# Side-chain changes in a minibinder against a Pseudomonas DUF3156 protein

The target is a DUF3156 family protein from Pseudomonas, possibly a single domain of it: MNIFGNVERRAQQAFRHLCTQFGHAPSAEDPLQALDEQVGIERRLDYYVRRQFFSRIYKLDVRYALNMSTVPEGRAKWVKGRHWKSDQTALAAWLNQSPELTESLRNLDTEQVELSSEQGQVNLRVRPLPGCFVWTLLPPMHYFVRMKENEVALISGLPALLQARC

The starting design is an 84-residue minibinder: GEDFAEEFAELAESGDEEALVEFMAEFMKELLEALEEAEDSEEEEELLKQLEELMDFFARELIKAEYKGKFFPFIKAFYKYFFQ

The two are predicted to dock like this:
Amino acid sequence: MNIFGNVERRAQQAFRHLCTQFGHAPSAEDPLQALDEQVGIERRLDYYVRRQFFSRIYKLDVRYALNMSTVPEGRAKWVKGRHWKSDQTALAAWLNQSPELTESLRNLDTEQVELSSEQGQVNLRVRPLPGCFVWTLLPPMHYFVRMKENEVALISGLPALLQARC
Amino acid sequence: GEDFAEEFAELAESGDEEALVEFMAEFMKELLEALEEAEDSEEEEELLKQLEELMDFFARELIKAEYKGKFFPFIKAFYKYFFQ
């Protein structure tokens, strides 16, 4: 029996569950990727697999690409539980002036949130802790960190909160 | 035992990563031993519930360690305390 085959199948099941929660389905070509497009918003969900010593960690990555010319140019990172930080002070100020965006991010358990704005294109990257899947041999476990419906809603609402700043 | 959530919260607030790993390893070891010795289905069910909660905490901390580039120190510390 191929124990890595069973791990991969379980990860695909977890990812499919996430896609259903987000109202989407995995790609036929890549069962750990889902891509869709709504008016002016591209969304991509991926599991990025990190192979470690006797372990596999499938990290959830949610990316949005938006066309927005009103966002100051630069790159910003969310400091968990606090605020946006950027060397481009205009961008940091613009992001931090939104109480709704700040409140949404403060209510999310995230490991990385990054935003870039260049030439009218905004890319938002959210790597939440919920939604990840872990396999370890020792201890012998596989575990899907389930994402609550309110967490799905908060993540799904982020593009609209950015766009409302027009 | 029954107060692991309270002690876990205190350790998480302290920022002592090694102590947190030690606590998870020792508690997991204790839960697994208790499961082997469970006398009835009610005891077994309660222990499995506690193990599920600990697995959730463990998985979350492991993922955080991976993001920090500290997966190997994390798992090595876990093995140290789990097998001592």

The site spans several target strands and loops, with nonpolar residues such as Leu129, Val134 and Pro139 alongside charged Arg50, Lys59 and Asp109. The binder meets it mainly through helices 3 and 4. All structures and binding effects here are computed, and none has been tested experimentally.

Each variant changes binder residues in the working design, the best so far, and replaces it only by outperforming it.

## Isoleucine 63 to glycine, phenylalanine 71 to serine

Ile63, in helix 3, rests on the target's Leu129, Cys132 and Val134; Phe71, in helix 4, covers target Gln52, Ser55 and Ile57. This variant is predicted to diminish binding greatly. No reliable pose emerges, probably because both changes remove nonpolar surface.

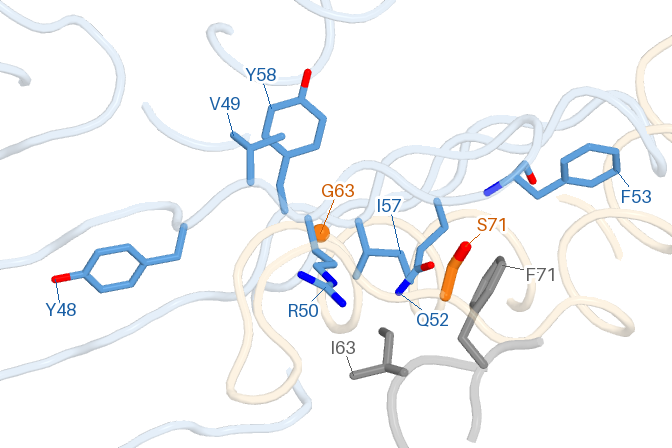
Glycine 63 and serine 71 on the earlier pose near target Gln52 and Ile57, with old side chains gray, new ones orange and target residues blue. The close-ups each come from a single predicted structure, whose polar contacts are dashed; the text counts only contacts that most of the models share.

## Lysine 64 to proline, phenylalanine 78 to leucine

Lys64 touches the target's Leu129, and Phe78, in helix 4, its Pro139. The pair comes out far behind in the prediction. Its placement is uncertain; proline, lacking a backbone amide hydrogen, may disrupt helix 3.

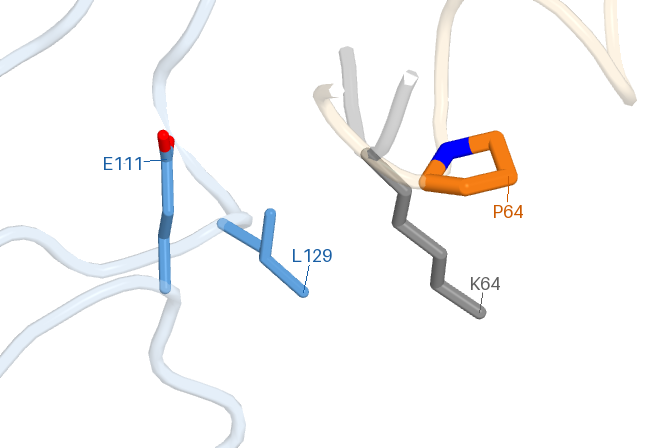
Lysine 64 to proline, with target Glu111 and Leu129.

## Lysine 64 to histidine, glutamate 66 to leucine

Lys64 borders target Leu129, while Glu66 forms salt bridges with target Arg50 and Lys59 and a hydrogen bond with Gln52. Predicted binding diminishes sharply. The model finds no convincing arrangement, perhaps because leucine cannot replace those polar interactions.

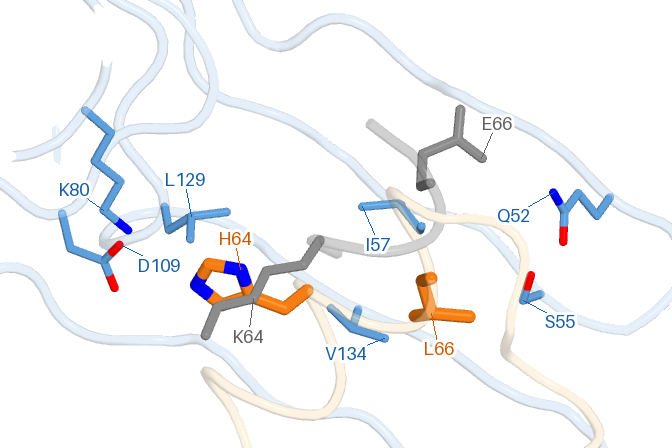
Histidine 64 and leucine 66, with target Gln52, Ile57 and Leu129.

## Methionine 28 to isoleucine, isoleucine 63 to phenylalanine

Met28 reaches from helix 2 to target Pro139, and Ile63 occupies the patch around target Val134. The variant falls far behind in the prediction, without a dependable pose. Both replacements are nonpolar, suggesting that shape matters too.

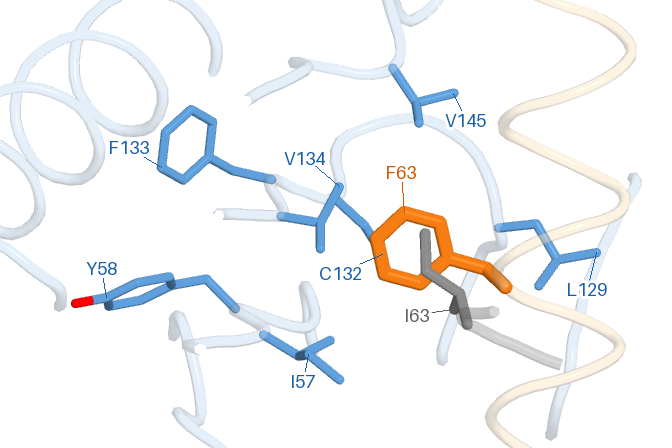
Isoleucine 63 to phenylalanine, with target Leu129, Cys132 and Val134.

## Isoleucine 63 to arginine, phenylalanine 71 to arginine

The original residues lie against the target's Val134 and Ile57, respectively, among other neighbors. Two arginines are predicted to diminish binding severely. No clear complex forms in the model, plausibly because burying charge against nonpolar surface is costly.

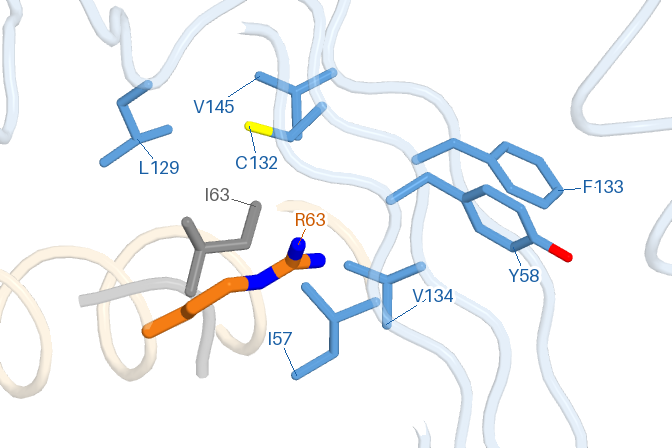
Arginine 63 on the earlier pose, with target Leu129, Cys132 and Val134.

## Tyrosine 67 to asparagine, phenylalanine 78 to isoleucine

Tyr67 spreads across target Lys59, Glu111, Gln112 and Arg127; Phe78 meets target Pro139. This combination lands far behind in the prediction. Asn67 hydrogen-bonds to target Lys59 and Glu111 but misses the other two, while Ile78 still touches the proline. New hydrogen bonds apparently cannot offset the lost ring coverage.

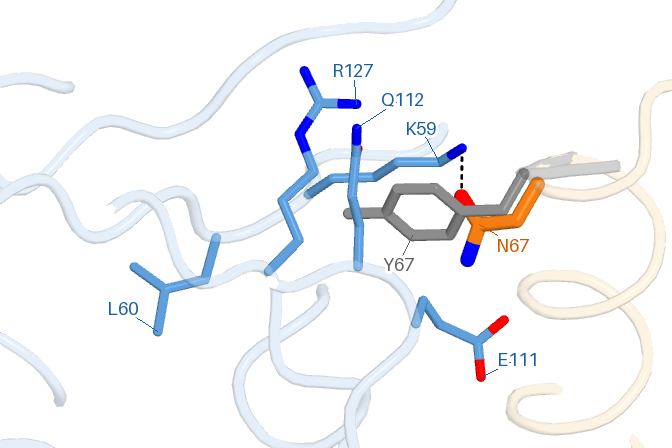
Tyrosine 67 to asparagine, with target Lys59, Glu111 and Arg127.

## Phenylalanine 58 to histidine, glutamate 66 to glutamine, phenylalanine 78 to isoleucine

Both phenylalanines contact target Pro139, Phe58 also touches target Met141, and Glu66 supplies its salt bridges. Together the changes are predicted to diminish binding greatly. The pose is unresolved, and lost charge or altered packing could be responsible.

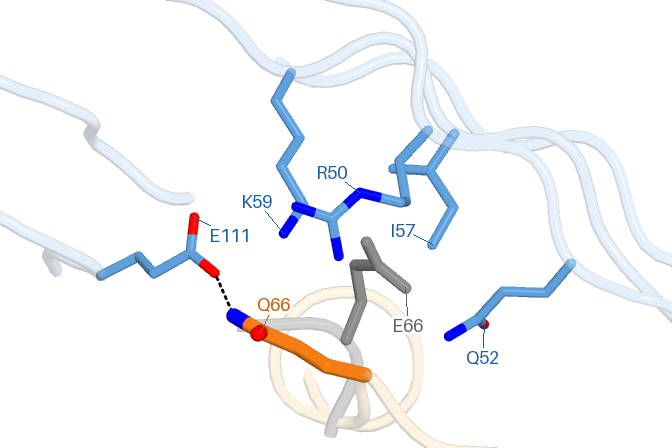
Glutamate 66 to glutamine, with target Arg50, Gln52 and Lys59.

## Arginine 60 to methionine, glutamate 66 to tryptophan, tyrosine 67 to glutamine

Arg60 pairs with target Asp109, Glu66 with target Arg50 and Lys59, and Tyr67 lies beside target Glu111. The prediction puts this variant far behind. It has no trustworthy pose, perhaps because charge pairs on both sides of the site disappear.

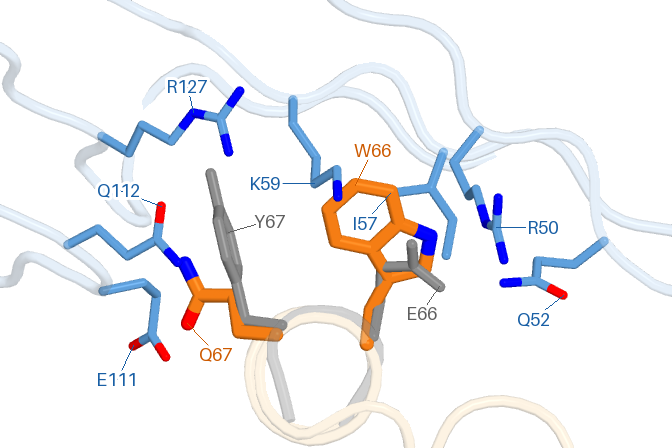
Tryptophan 66 and glutamine 67 on the earlier pose, with target Arg50, Lys59 and Glu111.

## Alanine 59 to valine, tyrosine 67 to leucine

The binder's Ala59 touches target Tyr143, and Tyr67 reaches from target Lys59 to Arg127. Predicted binding drops steeply. Val59 adds target Val134 and Val145, but Leu67 retains only target Glu111, and binder Phe58 leaves target Pro139. Extra bulk at 59 may displace the helix while leucine covers too little.

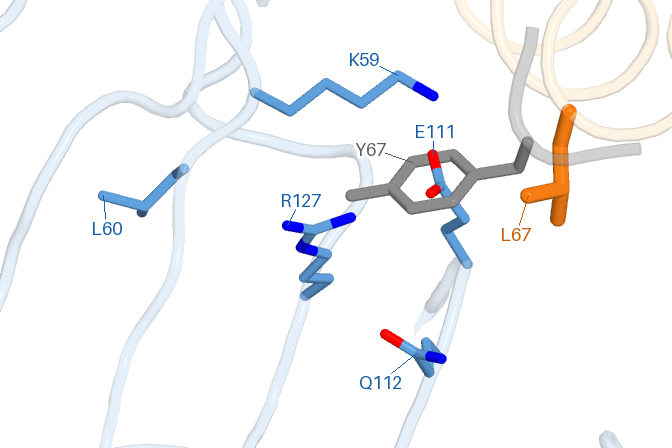
Tyrosine 67 to leucine, with target Lys59, Glu111 and Arg127.

## Glutamate 66 to asparagine, tyrosine 67 to glutamate

Both original residues contact target Lys59, and Glu66 also pairs with target Arg50. The variant comes out behind in the prediction. Glu67 takes over the salt bridges, and Asn66 keeps the hydrogen bond to target Gln52. That may limit the damage, although Glu67 sits near the like-charged target Glu111.

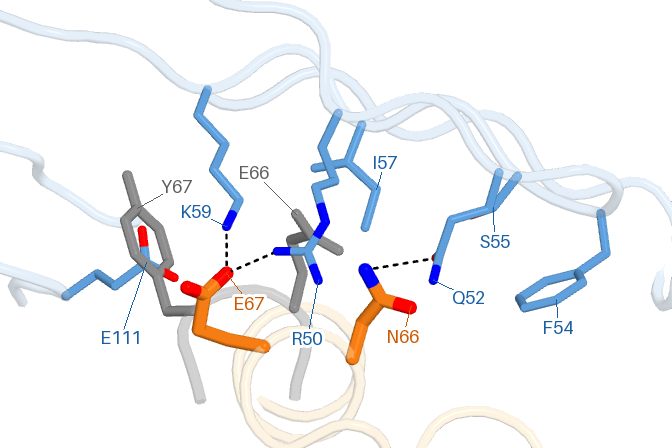
Asparagine 66 and glutamate 67, with target Arg50, Lys59 and Glu111.

## Methionine 55 to lysine, tyrosine 79 to isoleucine

Met55, in helix 3, lies on target Met141 and Tyr143; Tyr79, in helix 4, touches target Leu138 and hydrogen-bonds to its backbone. These changes are predicted to boost binding, and both enter the working design. Lys55 and Ile79 preserve the packing, the hydrogen bond disappears, and binder Leu62 now meets target Ile57. A better seating of helix 3 is possible, but neither change can be credited alone.

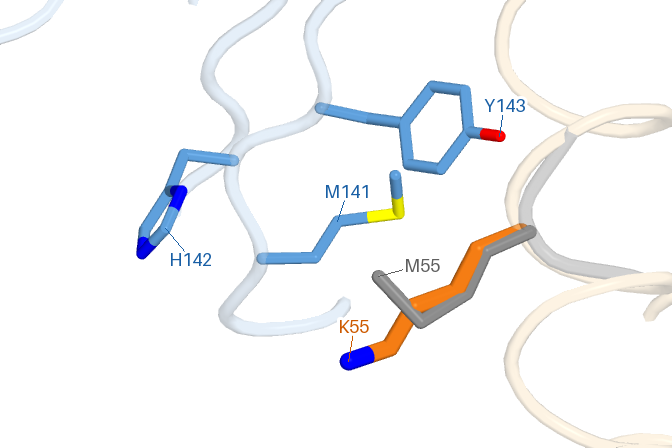
Methionine 55 to lysine, with target Met141 and Tyr143.

## Glutamate 52 to arginine, leucine 62 to phenylalanine

The binder's Glu52 only grazes target Tyr143, while Leu62 contacts target Ile57. In the prediction, this pair falls behind. Arg52 remains peripheral, and Phe62 trades target Ile57 for Val134 and Thr136, where its ring may fit less comfortably.

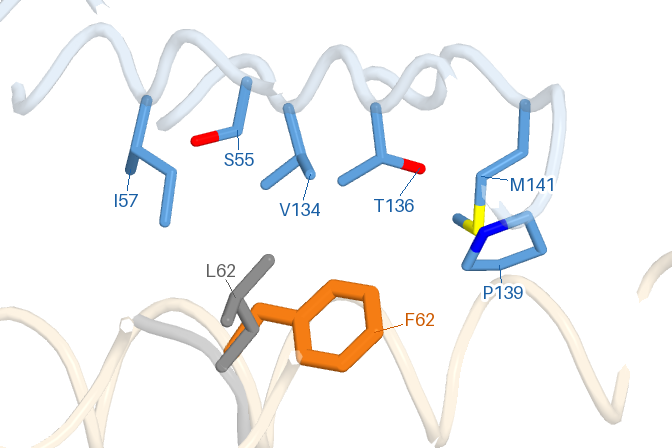
Leucine 62 to phenylalanine, with target Ile57, Val134 and Thr136.

## Lysine 55 to arginine, isoleucine 63 to methionine

Lys55 lies along target Met141 and Tyr143, and Ile63 on the patch around target Cys132. The changes are predicted to diminish binding substantially. Met63 reaches additional target residues, Ile57 and Lys59, but Arg55 exchanges its packing for a hydrogen bond to the target's His142 backbone. Binder Asp56 also loses target Tyr143, suggesting an unfavorable shift of helix 3.

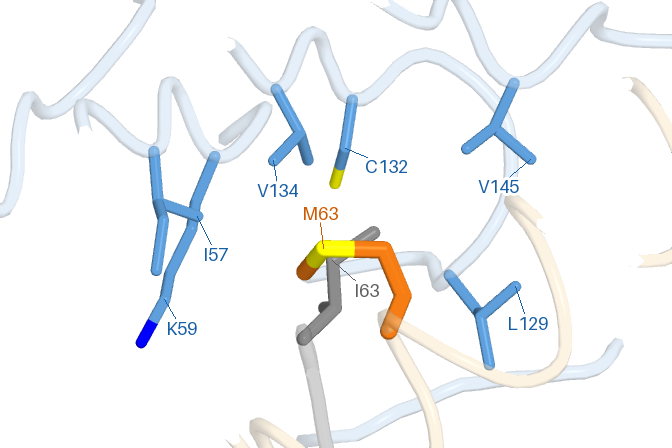
Isoleucine 63 to methionine, with target Ile57, Leu129 and Val134.

## Lysine 64 to arginine, phenylalanine 71 to tryptophan

Lys64 touches target Leu129; Phe71 covers target Gln52, Ser55 and Ile57. This variant comes out far behind in the prediction. Arg64 gains a salt bridge to target Asp109 but approaches the positive target Lys80, and Trp71 no longer touches target Ile57. Repulsion or the bulkier ring may be responsible.

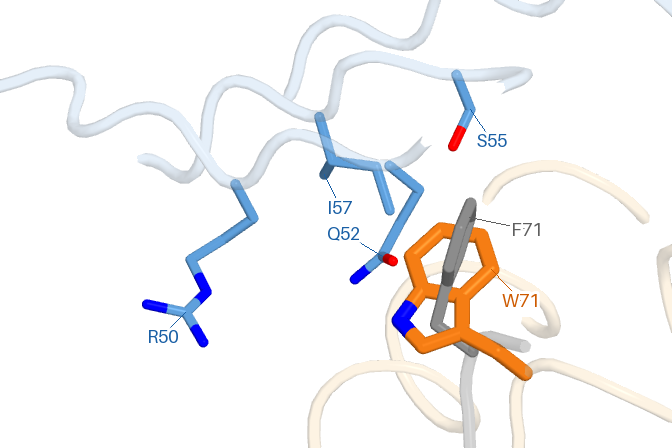
Phenylalanine 71 to tryptophan, with target Gln52, Ser55 and Ile57.

## Phenylalanine 27 to lysine, phenylalanine 71 to tyrosine

Phe27, in helix 2, has no lasting target contact, while Phe71 sits by target Gln52, Ser55 and Ile57. The pair comes out ahead in the prediction and joins the working design. Tyr71 also gives up target Ile57, but hydrogen-bonds to target Ser55 and the backbone of Phe54 and Ser55. Binder Ile75 and Ile79 now touch target Phe54. The added hydroxyl plausibly anchors helix 4, though Lys27 could contribute indirectly.

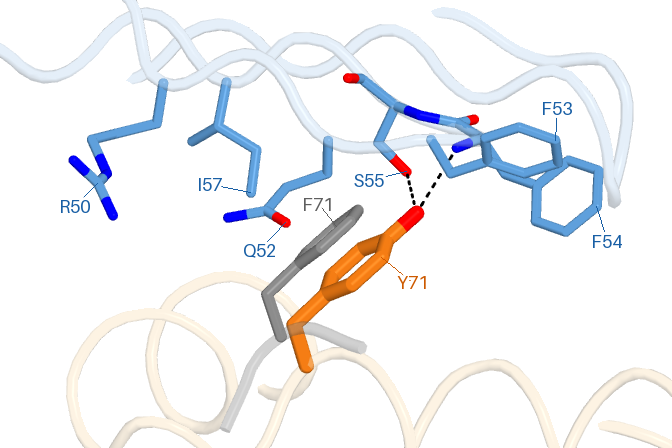
Phenylalanine 71 to tyrosine, with target Gln52, Phe54 and Ser55.

## Isoleucine 63 to lysine, glutamate 66 to aspartate

Ile63 contacts target Leu129, Cys132 and Val134, and Glu66 bridges target Arg50 and Lys59. A large loss of binding is predicted. No credible pose remains; lysine brings charge to a nonpolar patch, and aspartate may be too short.

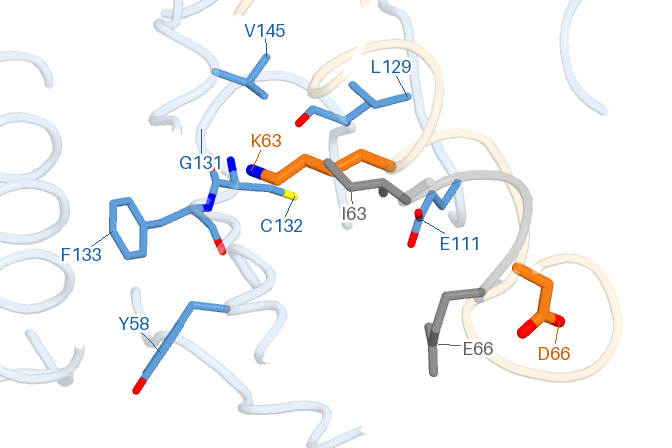
Lysine 63 and aspartate 66 on the earlier pose, with target Glu111, Leu129 and Cys132.

## Glutamate 2 to proline, alanine 9 to glutamate, glutamate 53 to isoleucine

These residues, in the opening loop, helix 1 and helix 3, make no persistent target contact. The changes are predicted to boost binding, and the working design adopts all three. Their replacements also stay clear of the target, so contacts do not explain the gain.

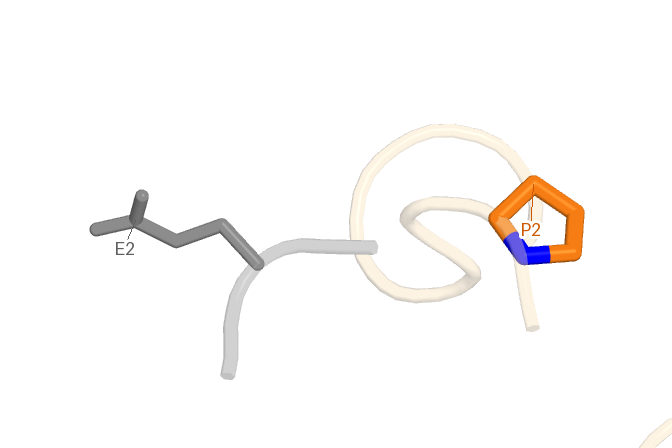
Glutamate 2 to proline, with the old binder laid onto the new pose and no target residue nearby.

## Alanine 59 to isoleucine, phenylalanine 78 to histidine

Ala59 touches target Tyr143, and Phe78 now contacts target Leu138 and Pro139. The prediction places this variant behind. Ile59 adds target Val134 and Met141, but His78 loses target Leu138 and binder Arg60 leaves target Val145. Crowding at 59 or a more polar ring at 78 may be the cause.

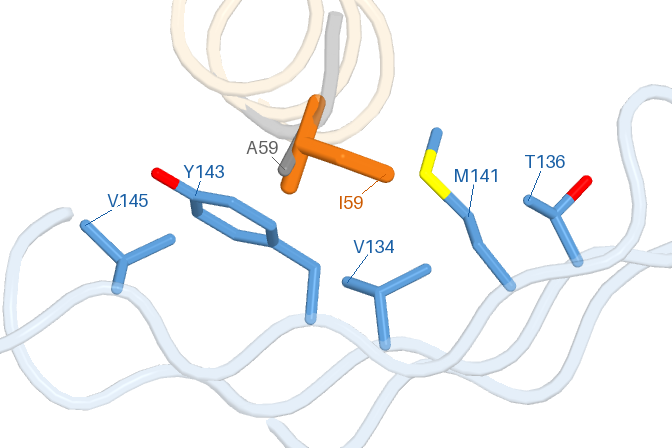
Alanine 59 to isoleucine, with target Val134, Met141 and Tyr143.

## The resulting design

The best design carries Pro2, Glu9, Lys27, Ile53, Lys55, Tyr71 and Ile79, and comes out far ahead of the start in the prediction, with a confidently modeled interface: GPDFAEEFEELAESGDEEALVEFMAEKMKELLEALEEAEDSEEEEELLKQLEILKDFFARELIKAEYKGKYFPFIKAFIKYFFQ

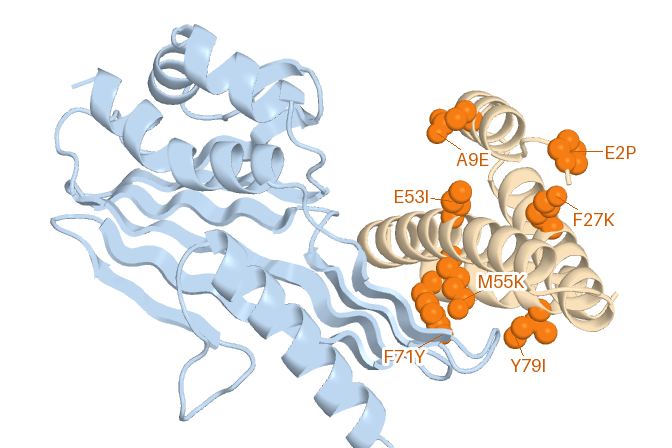
The final complex, with the target pale blue, the binder pale orange and changed side chains as orange spheres.

## What the target wants from a binder

Because every variant combines changes, single-position preferences are inferences. On helix 3, the predictions favor a compact, branched Ile63 against target Leu129, Cys132 and Val134, with small Ala59 and moderately sized Leu62 nearby. They favor Glu66 facing target Arg50 and Lys59, Arg60 facing target Asp109, and a broad Tyr67 ring reaching target Arg127. Lys55 and Asp56 cover target Tyr143.

On helix 4, Tyr71 offers both packing and hydrogen bonds near target Ser55. Nonpolar Phe78 and Ile79, joined by Met28 and Phe58 from the other helices, suit the target's Leu138 and Pro139 loop.

The predictions argue against charge or a different shape at binder position 63, losing glutamate at 66, removing the rings at 67 and 78, enlarging 59 and placing proline within helix 3. Extra contacts at one position often accompany losses elsewhere, so each change is best judged across the whole interface.